The target is a bacterial O-methyltransferase.

Target sequence: MQKEFLQNDKNITTYALNTFKPEDNILKEIRERAKKLDIPGIHVSDMDGKHLEILISMAKAEKVVEVGTLAGYSGICIARGMRNKGVLHTIEIEQKHFEAAAQSFKNAKVDHLVKQHLGSALSVLAELEKEAPFDAIFIDADKVSYPDYLTWAEKNIKIGGVIIADNTFAWGHINDSHFETLELEKQVKSIREFNYRIANNSQFIATILPTGEGLTVGVRVS
Starting binder, a 65-residue minibinder: MEKKELTEAEYSRQLKELAKQSDDKRDFSERIEALAIELGYTTRADRRAFSHQILSALYKYLGAR

Structure prediction before any mutation:
């Protein structure tokens, strides 16, 4: 039977959510607190949070980087996958988001695993390079810089380590041939470059998982 | 219904409000789709054109990060 790469049947989604229950009350409260603080509700979904926890656990990752903390939702999911070992370096440029995430990590009792960095992601990554290699990186910040984040990850992720990037369907525009604005074109082409490079780098086994946002995953094998 | 075209400033304001109301990226996308329909972008082609326009404003909102 031929199956579509993407499924969009809400009945299947309901079954998965009811069966696996990926979001607990701690995670729900992160979303609620973010709303009260006027932080954008652009967190990963409940299932994608669980995907991150599982991927980190499978990689046995103890030294992890997150680019884009926001309110800390994905950072908590990642930290939970680390099995109470190691360090998550999470990078956020906005002071308000940085402070909200600090409280989120405390509320989730993962703050002992988390080192927060306030600043430009490329500047912080340059500093973190001296602590390489890393076990995993999760990329979920400015899309124009995705190729630069990949360049960093290609150098600094160990053999057996994992690269994970969100929004890699470019909000549904990943395969468009025409763009109304230069801004959209720049973002989509940056994500395309990211996907193309990791798919064609023989040091990696890579795919894009058919989540709603597109989740590119690469494992370094050489 | 005739499509209502917003200015870039109006799109940016609507986007910020929708993002603040949203639970996650999926909910945000659904709210953007609902806005498109409310503004008269009701065919698949219209919604795709709307998505192009609103994503330009999204870049300015999110790209400041």
């Amino acid at each position: 039977m031929q199956k579509e790469f993407l499924q969009n049947d809400k009945n299947i989604t309901t079954y998965a959510l009811n069966t696996f229950k990926p979001e607990d009350n701690i995670l729900k409260e992160i979303r609620e607190r973010a709303k009260k603080l006027d932080i954008p509700g652009i967190h990963v979904s409940d299932m994608d949070g669980k995907h991150l926890e599982i991927l980190i656990s499978m990689a046995k990752a103890e030294k992890v980087v997150e680019v884009g903390t926001l309110a800390g939702y994905s950072g908590i999911c990642i930290a939970r996958g680390m099995r109470n070992k190691g360090v998550l370096h999470t990078i956020e440029i906005e002071q308000k988001h940085f402070e909200a995430a600090a409280q989120s990590f405390k509320n989730a009792k993962v703050d002992h695993l988390v080192k927060q960095h306030l600043g430009s992601a490329l500047s912080v990554l340059a500093e973190l390079e001296k602590e390489a290699p890393f076990d995993a990186i999760f990329i979920d910040a400015d899309k124009v810089s995705y190729p630069d984040y990949l360049t960093w990850a290609e150098k600094n992720i160990k053999i057996g380590g994992v690269i994970i990037a969100d929004n890699t369907f470019a909000w549904g525009h990943i395969n468009d041939s025409h763009f109304e604005t230069l801004e959209l074109e720049k973002q989509v082409k940056s994500i395309r470059e990211f996907n193309y490079r990791i798919a064609n780098n023989s040091q990696f086994i890579a795919t894009i998982l058919p989540t709603g946002e597109g989740l590119t995953v690469g494992v370094r094998v050489s | 219904m005739e499509k209502k075209e917003l200015t870039e400033a109006e799109y940016s304001r609507q986007l910020k409000e929708l993002a603040k109301q949203s639970d996650d990226k999926r909910d945000f996308s659904e709210r953007i789709e609902a806005l498109a329909i409310e503004l008269g972008y009701t065919t698949r082609a219209d919604r795709r054109a709307f998505s192009h326009q609103i994503l330009s404003a999204l870049y300015k909102y999110l790209g400041a990060r």

Every structure here, and every effect on binding, is computed rather than measured.

The first candidate carries two swaps, A19→S and K25→A. In the starting design, which is our first baseline, binder A19 sits on helix 1, resting against target P40 and pairing backbone to backbone with target G41. Binder K25, on helix 2, does much more: it forms salt bridges with target D140 and D166, hydrogen-bonds to N167, pairs through its backbone with H43, and lies against I42, H43, N167 and E213. Probably, the two swaps together leave the binder holding the target far less tightly, so the baseline stays. Neither new residue is placed with confidence. Alanine has no charge to offer the two aspartates, which is a likely contributor, though A19→S shares the result.

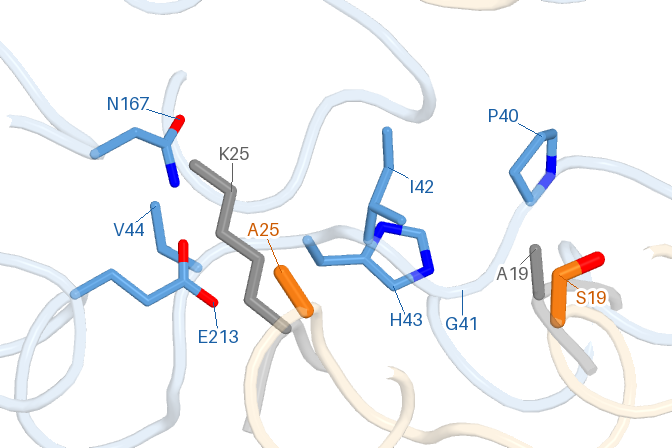
Swaps K25→A and A19→S in close-up, with the old side chains gray, the new ones orange, and target residues including P40, G41, H43 and N167 blue. These views use one predicted model apiece and draw its polar contacts as dashes; the discussion ignores those that don't recur across predictions.

Next comes S22→L alone. Binder S22 lies in the loop between helices 1 and 2, its small side chain against target G41. For binding to the target, S22→L is predicted to be strongly detrimental, and the baseline is kept. The model gives no reliable placement for the leucine. A plausible reading is size: leucine is much bulkier than serine, and there may be little room beside G41.

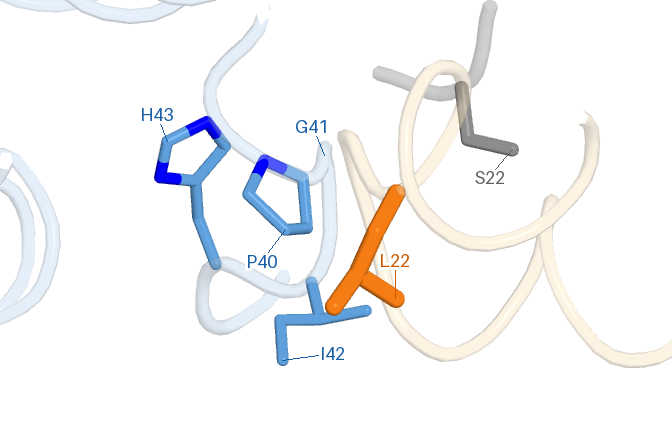
Swap S22→L laid onto the earlier design's pose, near target residues P40, G41, I42 and H43.

The same loop position changes again in S22→E, now joined by R65→L at the binder's far end. S22 still rests on target G41, while binder R65 only grazes target I93 and H97. What this candidate is predicted to do to binding, relative to the baseline, is reduce it sharply; it is set aside. Neither new side chain settles into a trustworthy position. Glutamate is also larger than serine, so crowding at G41 may again matter, but the two swaps cannot be separated.

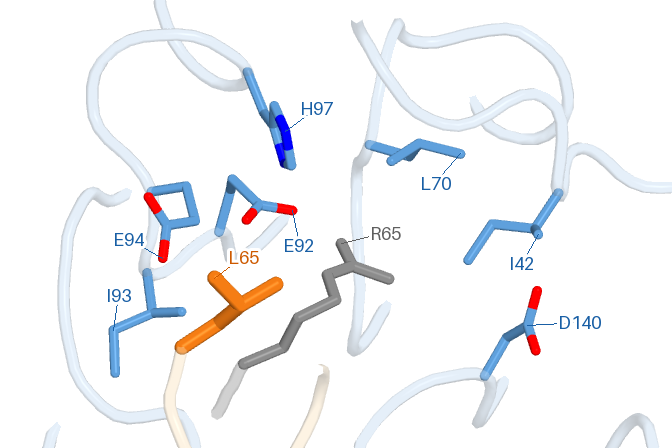
Swap R65→L laid onto the earlier design's pose, near target residues I93, E94 and H97.

Now D24→P. Binder D24, in the same loop, pairs backbone to backbone with target G41 and touches target S45. The D24→P candidate's engagement with the target likely fades badly, and the baseline does not change. The interface around the proline is not predicted with confidence. Proline's ring restricts its own backbone, which may suit this position poorly, since the backbone is what meets G41.

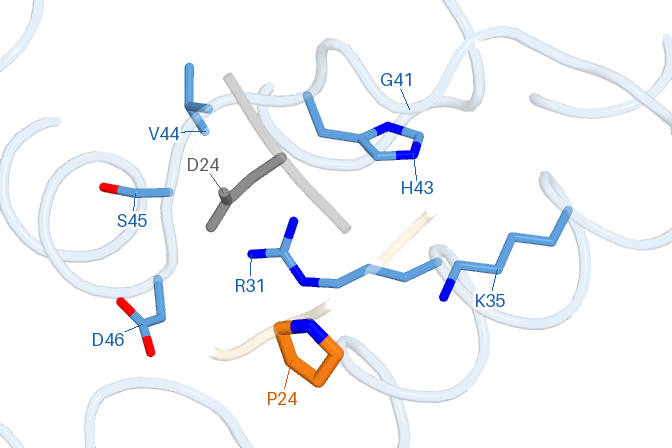
Swap D24→P laid onto the earlier design's pose, near target residues R31, G41, S45 and D46.

Three swaps arrive together: Q21→L, D24→W and K25→Y. Binder Q21 makes a hydrogen bond from its backbone to target K35. D24 has the G41 pairing and S45 contact just described, and K25 has its salt bridges to target D140 and D166. Grafting all three onto the baseline is predicted to loosen its grip on the target greatly, so none is carried forward. No dependable contacts can be assigned to the new residues. Tyrosine, like alanine, lacks lysine's positive charge, which probably hurts at position 25, but the blame cannot be divided among the three.

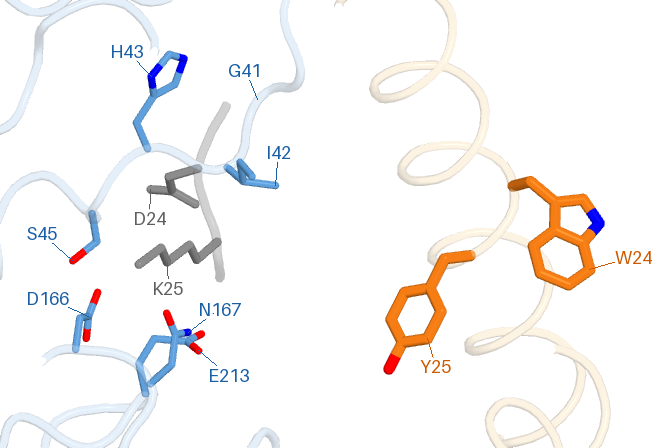
Swaps K25→Y and D24→W laid onto the earlier design's pose, near target residues G41, S45, D166 and N167.

Attention moves to helix 3 with S51→D and H52→M. Binder S51 hydrogen-bonds to target H173. Binder H52 hydrogen-bonds to target H173 and D176, and also lies against H173, E180 and L184. Probably, this pair leaves the binder gripping the target less tightly, and the baseline holds. D51 still touches H173 but without the hydrogen bond, while M52 reaches only F179 and E180. Methionine's nonpolar side chain cannot replace the polar contacts of H52, a likely part of the loss.

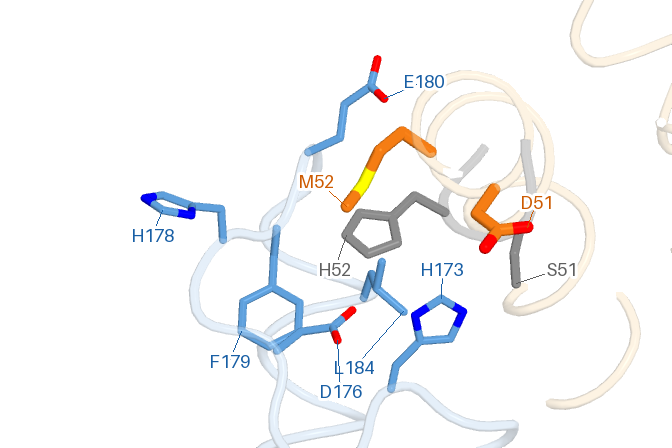
Swaps H52→M and S51→D in close-up, near target residues H173, D176, E180 and L184.

The next candidate is Y61→W. Binder Y61, late on helix 3, stacks against target P40. For binding to the target, Y61→W is predicted to be highly beneficial, and it becomes the new baseline. W61 touches the same proline. Elsewhere, binder K25 and F28 now reach target W171, and binder A49 meets target E180. Tryptophan offers a larger aromatic surface, but the unchanged contact with P40 does not by itself explain so large a gain.

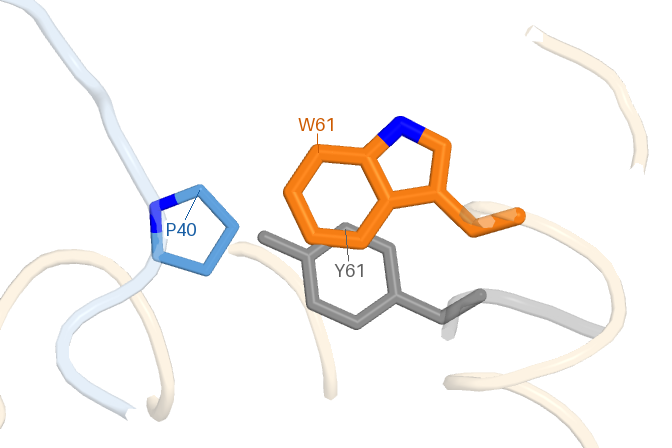
Swap Y61→W in close-up, beside target residue P40.

On this baseline, L55→F and Y59→L are tried together. Binder L55 lies against target W171 and L184. Binder Y59 touches target K143, W171 and Q187, and hydrogen-bonds to W171. What the L55→F, Y59→L candidate is predicted to do to binding, relative to the baseline, is reduce it, so both swaps are dropped. F55 keeps W171 but loses L184. L59 touches W171, E183, L184 and Q187, with no hydrogen bond. Binder K25 and F28 also lose their contacts with W171. That loosening around W171 may explain the drop, though not which swap causes it.

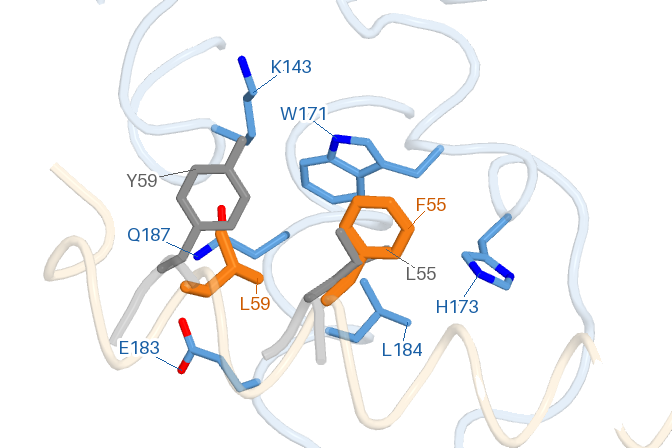
Swaps Y59→L and L55→F in close-up, near target residues K143, W171, L184 and Q187.

Q21→K and F28→L come next. Binder Q21 now makes only light contact with target K35, while binder F28, on helix 2, packs against target I42 and W171. The Q21→K, F28→L candidate's engagement with the target likely remains steady, and the baseline is retained. K21 still only skims K35. L28 keeps W171 but gives up I42. Leucine is nonpolar like phenylalanine, which may be why the exchange is tolerated.

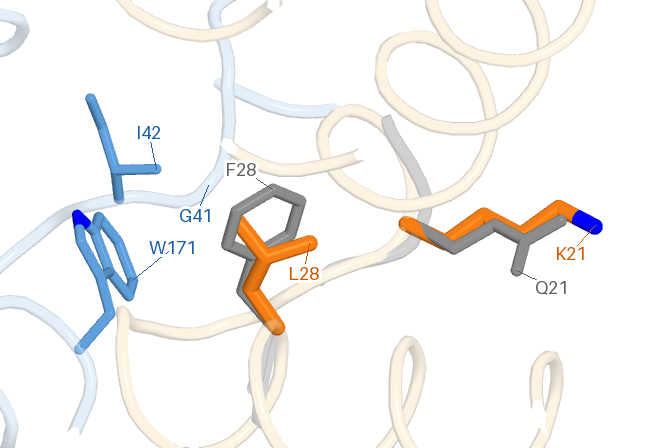
Swaps F28→L and Q21→K in close-up, near target residues G41, I42 and W171.

L15→V and Q53→R form the next pair. Binder L15, on helix 1, has no steady contact with the target. Binder Q53, on helix 3, lightly touches target E180 and T181. Grafting the pair onto the baseline is predicted to improve its grip on the target, and both swaps are carried forward. V15 remains out of contact, while R53 forms a salt bridge with E180. Opposite charges attract, so R53 is the likelier contributor, but the pair is never split.

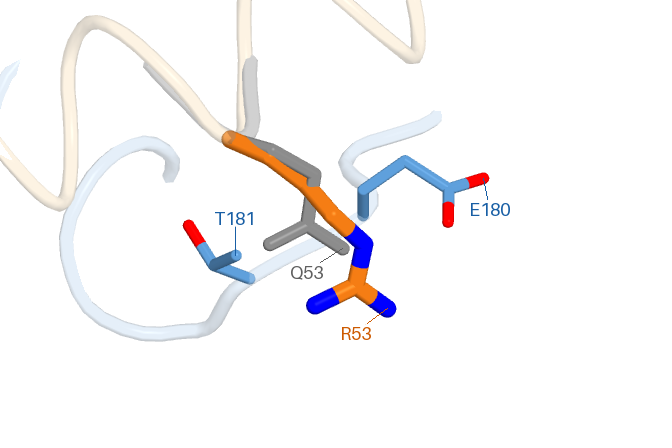
Swap Q53→R in close-up, near target residues E180 and T181.

Three more swaps follow: D24→N, F28→N and R65→Q. Binder D24 pairs with target G41 through its backbone and touches S45; binder F28 lies on target I42 and W171; binder R65 has no steady contact. Probably, the trio leaves the binder holding the target far less tightly, and the baseline survives. The new contacts cannot be read with confidence. Asparagine at 28 puts a polar group where a nonpolar one met I42 and W171, a possible cause, though D24→N could matter as much.

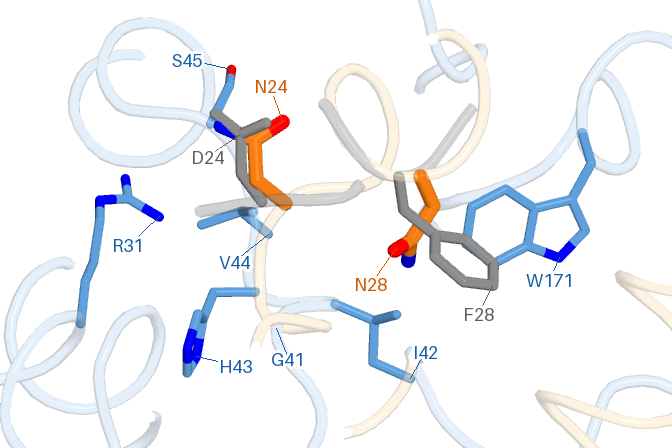
Swaps D24→N and F28→N laid onto the earlier design's pose, near target residues G41, I42, S45 and W171.

Another trio is S22→A, H52→R and S56→T. Binder S22 rests on target G41. Binder H52 hydrogen-bonds to target H173, D176 and the backbone of E180, and packs around H173, F179, E180 and L184. Binder S56 touches and hydrogen-bonds to target T181. For binding to the target, the combination is predicted to be beneficial, and it becomes the baseline. A22 keeps G41, and T56 keeps both its contacts with T181. R52 forms salt bridges with D176 and E180 and hydrogen-bonds to the backbone of H178, while R53 loses its own salt bridge with E180. Arginine's positive charge suits this acidic patch, but the gain belongs to the set.

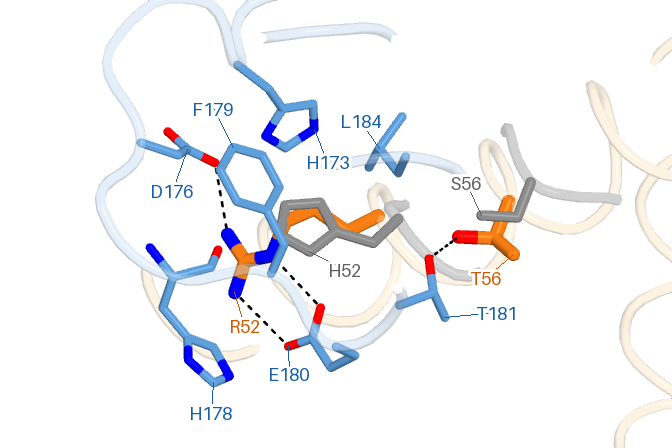
Swaps H52→R and S56→T in close-up, near target residues H173, D176, E180 and T181.

D24→Y returns to the loop, where binder D24 pairs with target G41 and touches S45. What D24→Y is predicted to do to binding, relative to the baseline, is reduce it, so D24 stays. Y24 keeps the G41 pairing and S45 and adds target R31, while binder L55 loses target L184. The contacts at position 24 do not explain the decline; tyrosine's bulk is one possibility.

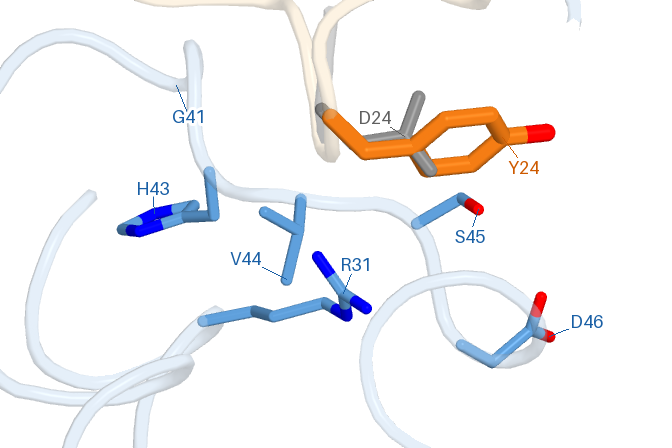
Swap D24→Y in close-up, near target residues R31, G41, S45 and D46.

K25→H tests the lysine by itself. Binder K25 still has its salt bridges to target D140 and D166, its hydrogen bond to N167 and its backbone pairing with H43, and it now touches W171 too, although target K143, another positive charge, is close by. The K25→H candidate's engagement with the target likely fades, and the lysine is kept. H25 holds the H43 pairing and hydrogen-bonds to D166 and to the backbone of I42, but both salt bridges and the N167 contacts are gone. Histidine is shorter and less reliably charged than lysine, which probably accounts for some of the loss.

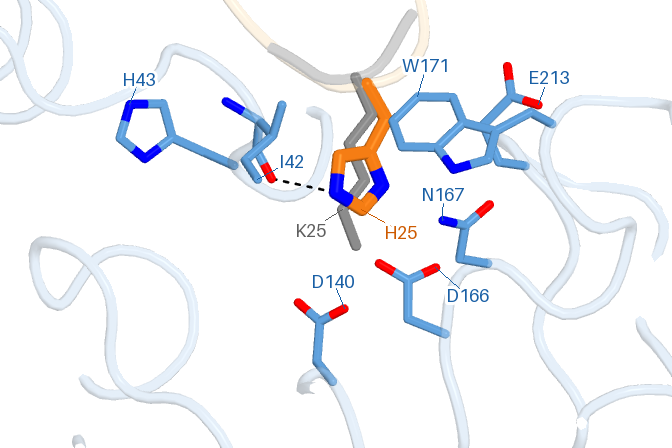
Swap K25→H in close-up, near target residues I42, D140, D166 and N167.

S51→A removes the hydroxyl through which binder S51 hydrogen-bonds to target H173. Grafting S51→A onto the baseline is predicted to leave its grip on the target unchanged, and the serine is retained. A51 barely reaches H173, while binder L58 gains contact with target W171. The lost hydrogen bond seems to be worth little here.

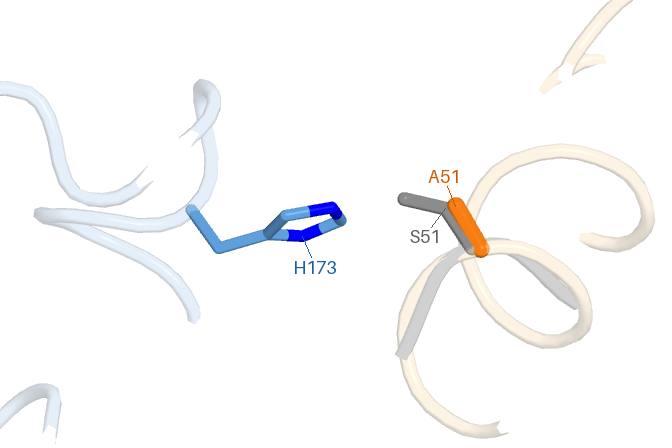
Swap S51→A in close-up, beside target residue H173.

W61→Y restores the original residue at 61, where binder W61 lies on target P40. Probably, W61→Y leaves the binder holding the target just as tightly, and the baseline keeps its tryptophan. Y61 contacts P40 as well. Both side chains are aromatic, which fits this result, but not the large gain predicted for the opposite swap earlier. The value of tryptophan may depend on the rest of the design.

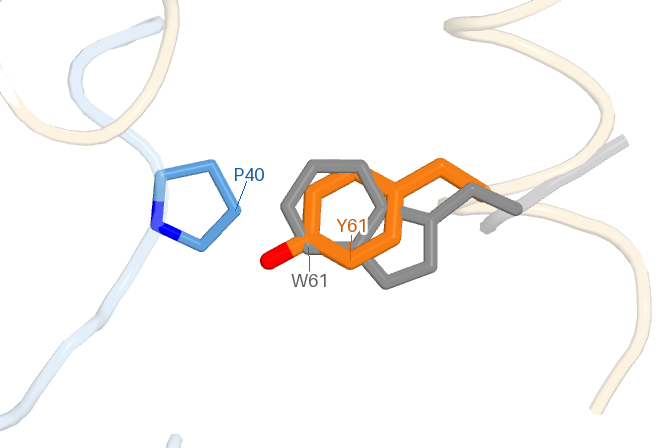
Swap W61→Y in close-up, beside target residue P40.

Y59→H targets a busy residue: binder Y59 touches target K143, L184 and Q187 and hydrogen-bonds to W171. For binding to the target, Y59→H is predicted to be neutral, so the baseline is unchanged. H59 only brushes Q187. Losing so many contacts at no predicted cost suggests that they contribute little, and a contact count alone would mislead here.

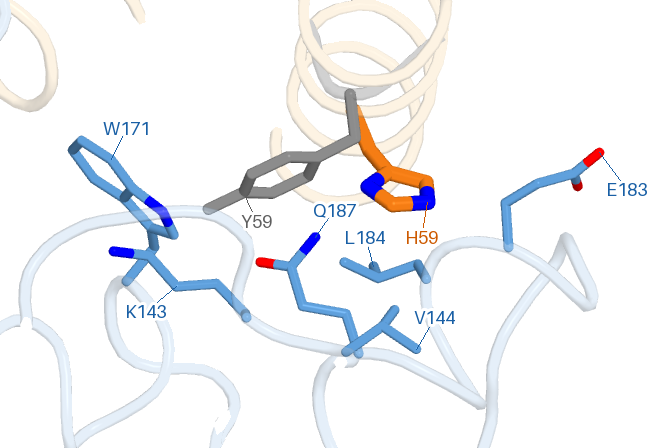
Swap Y59→H in close-up, near target residues K143, W171, L184 and Q187.

K25→F puts a nonpolar ring in place of the lysine that bridges target D140 and D166. What K25→F is predicted to do to binding, relative to the baseline, is reduce it sharply, and it is rejected. F25 keeps the backbone pairing with H43 and touches I42, W171 and E213, but has no salt bridge and no hydrogen bond to N167. Aromatic contact apparently cannot stand in for positive charge beside two aspartates.

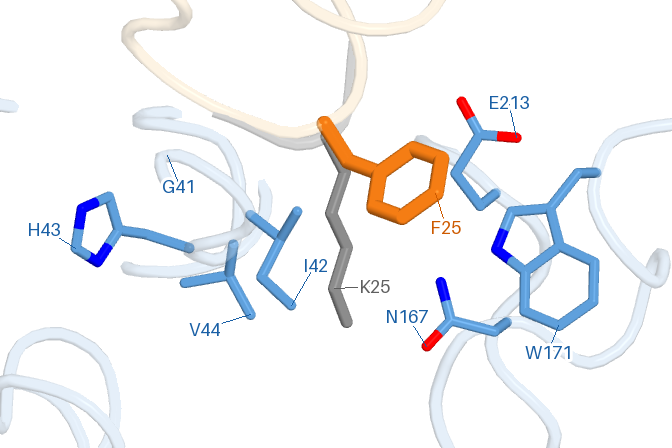
Swap K25→F in close-up, near target residues I42, H43, N167, W171 and E213.

The best design overall is therefore the baseline set by S22→A, H52→R and S56→T, which also carries Y61→W, L15→V and Q53→R. It is predicted to bind far more tightly than the starting design.

Final binder: MEKKELTEAEYSRQVKELAKQADDKRDFSERIEALAIELGYTTRADRRAFSRRILTALYKWLGAR

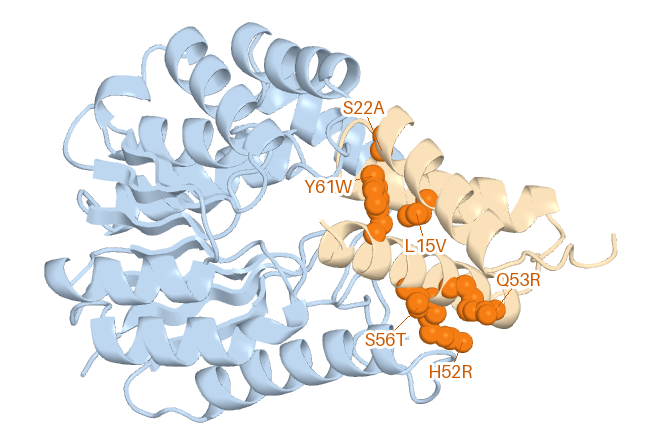
The whole final complex, with the target pale blue, the binder pale orange, and the side chains that differ from the start shown as orange spheres.

What does this target want from a binder? Above all, the predictions favor lysine at 25, facing target D140, D166 and N167. Histidine and phenylalanine each lower predicted binding on their own, and alanine and tyrosine do badly in company. Avoid giving up that positive charge.

In the loop before it, position 22 favors a small side chain against target G41: serine and alanine both appear in good designs, leucine alone is very costly, and glutamate fails alongside another swap. At 24, keep aspartate. Proline and tyrosine each hurt alone, and tryptophan and asparagine appear only in failing groups. At 28, a nonpolar side chain facing target W171 looks sensible, since leucine is tolerated and asparagine occurs in a poor trio.

On helix 3, arginine at 52 and 53 suits the acidic patch around target D176 and E180, though each arrives with other swaps. Position 61 favors an aromatic residue against target P40, with tryptophan's advantage over tyrosine depending on context. Positions 51 and 59 are more forgiving, accepting alanine and histidine respectively, so they are reasonable places to vary the binder while leaving lysine 25 and its loop intact.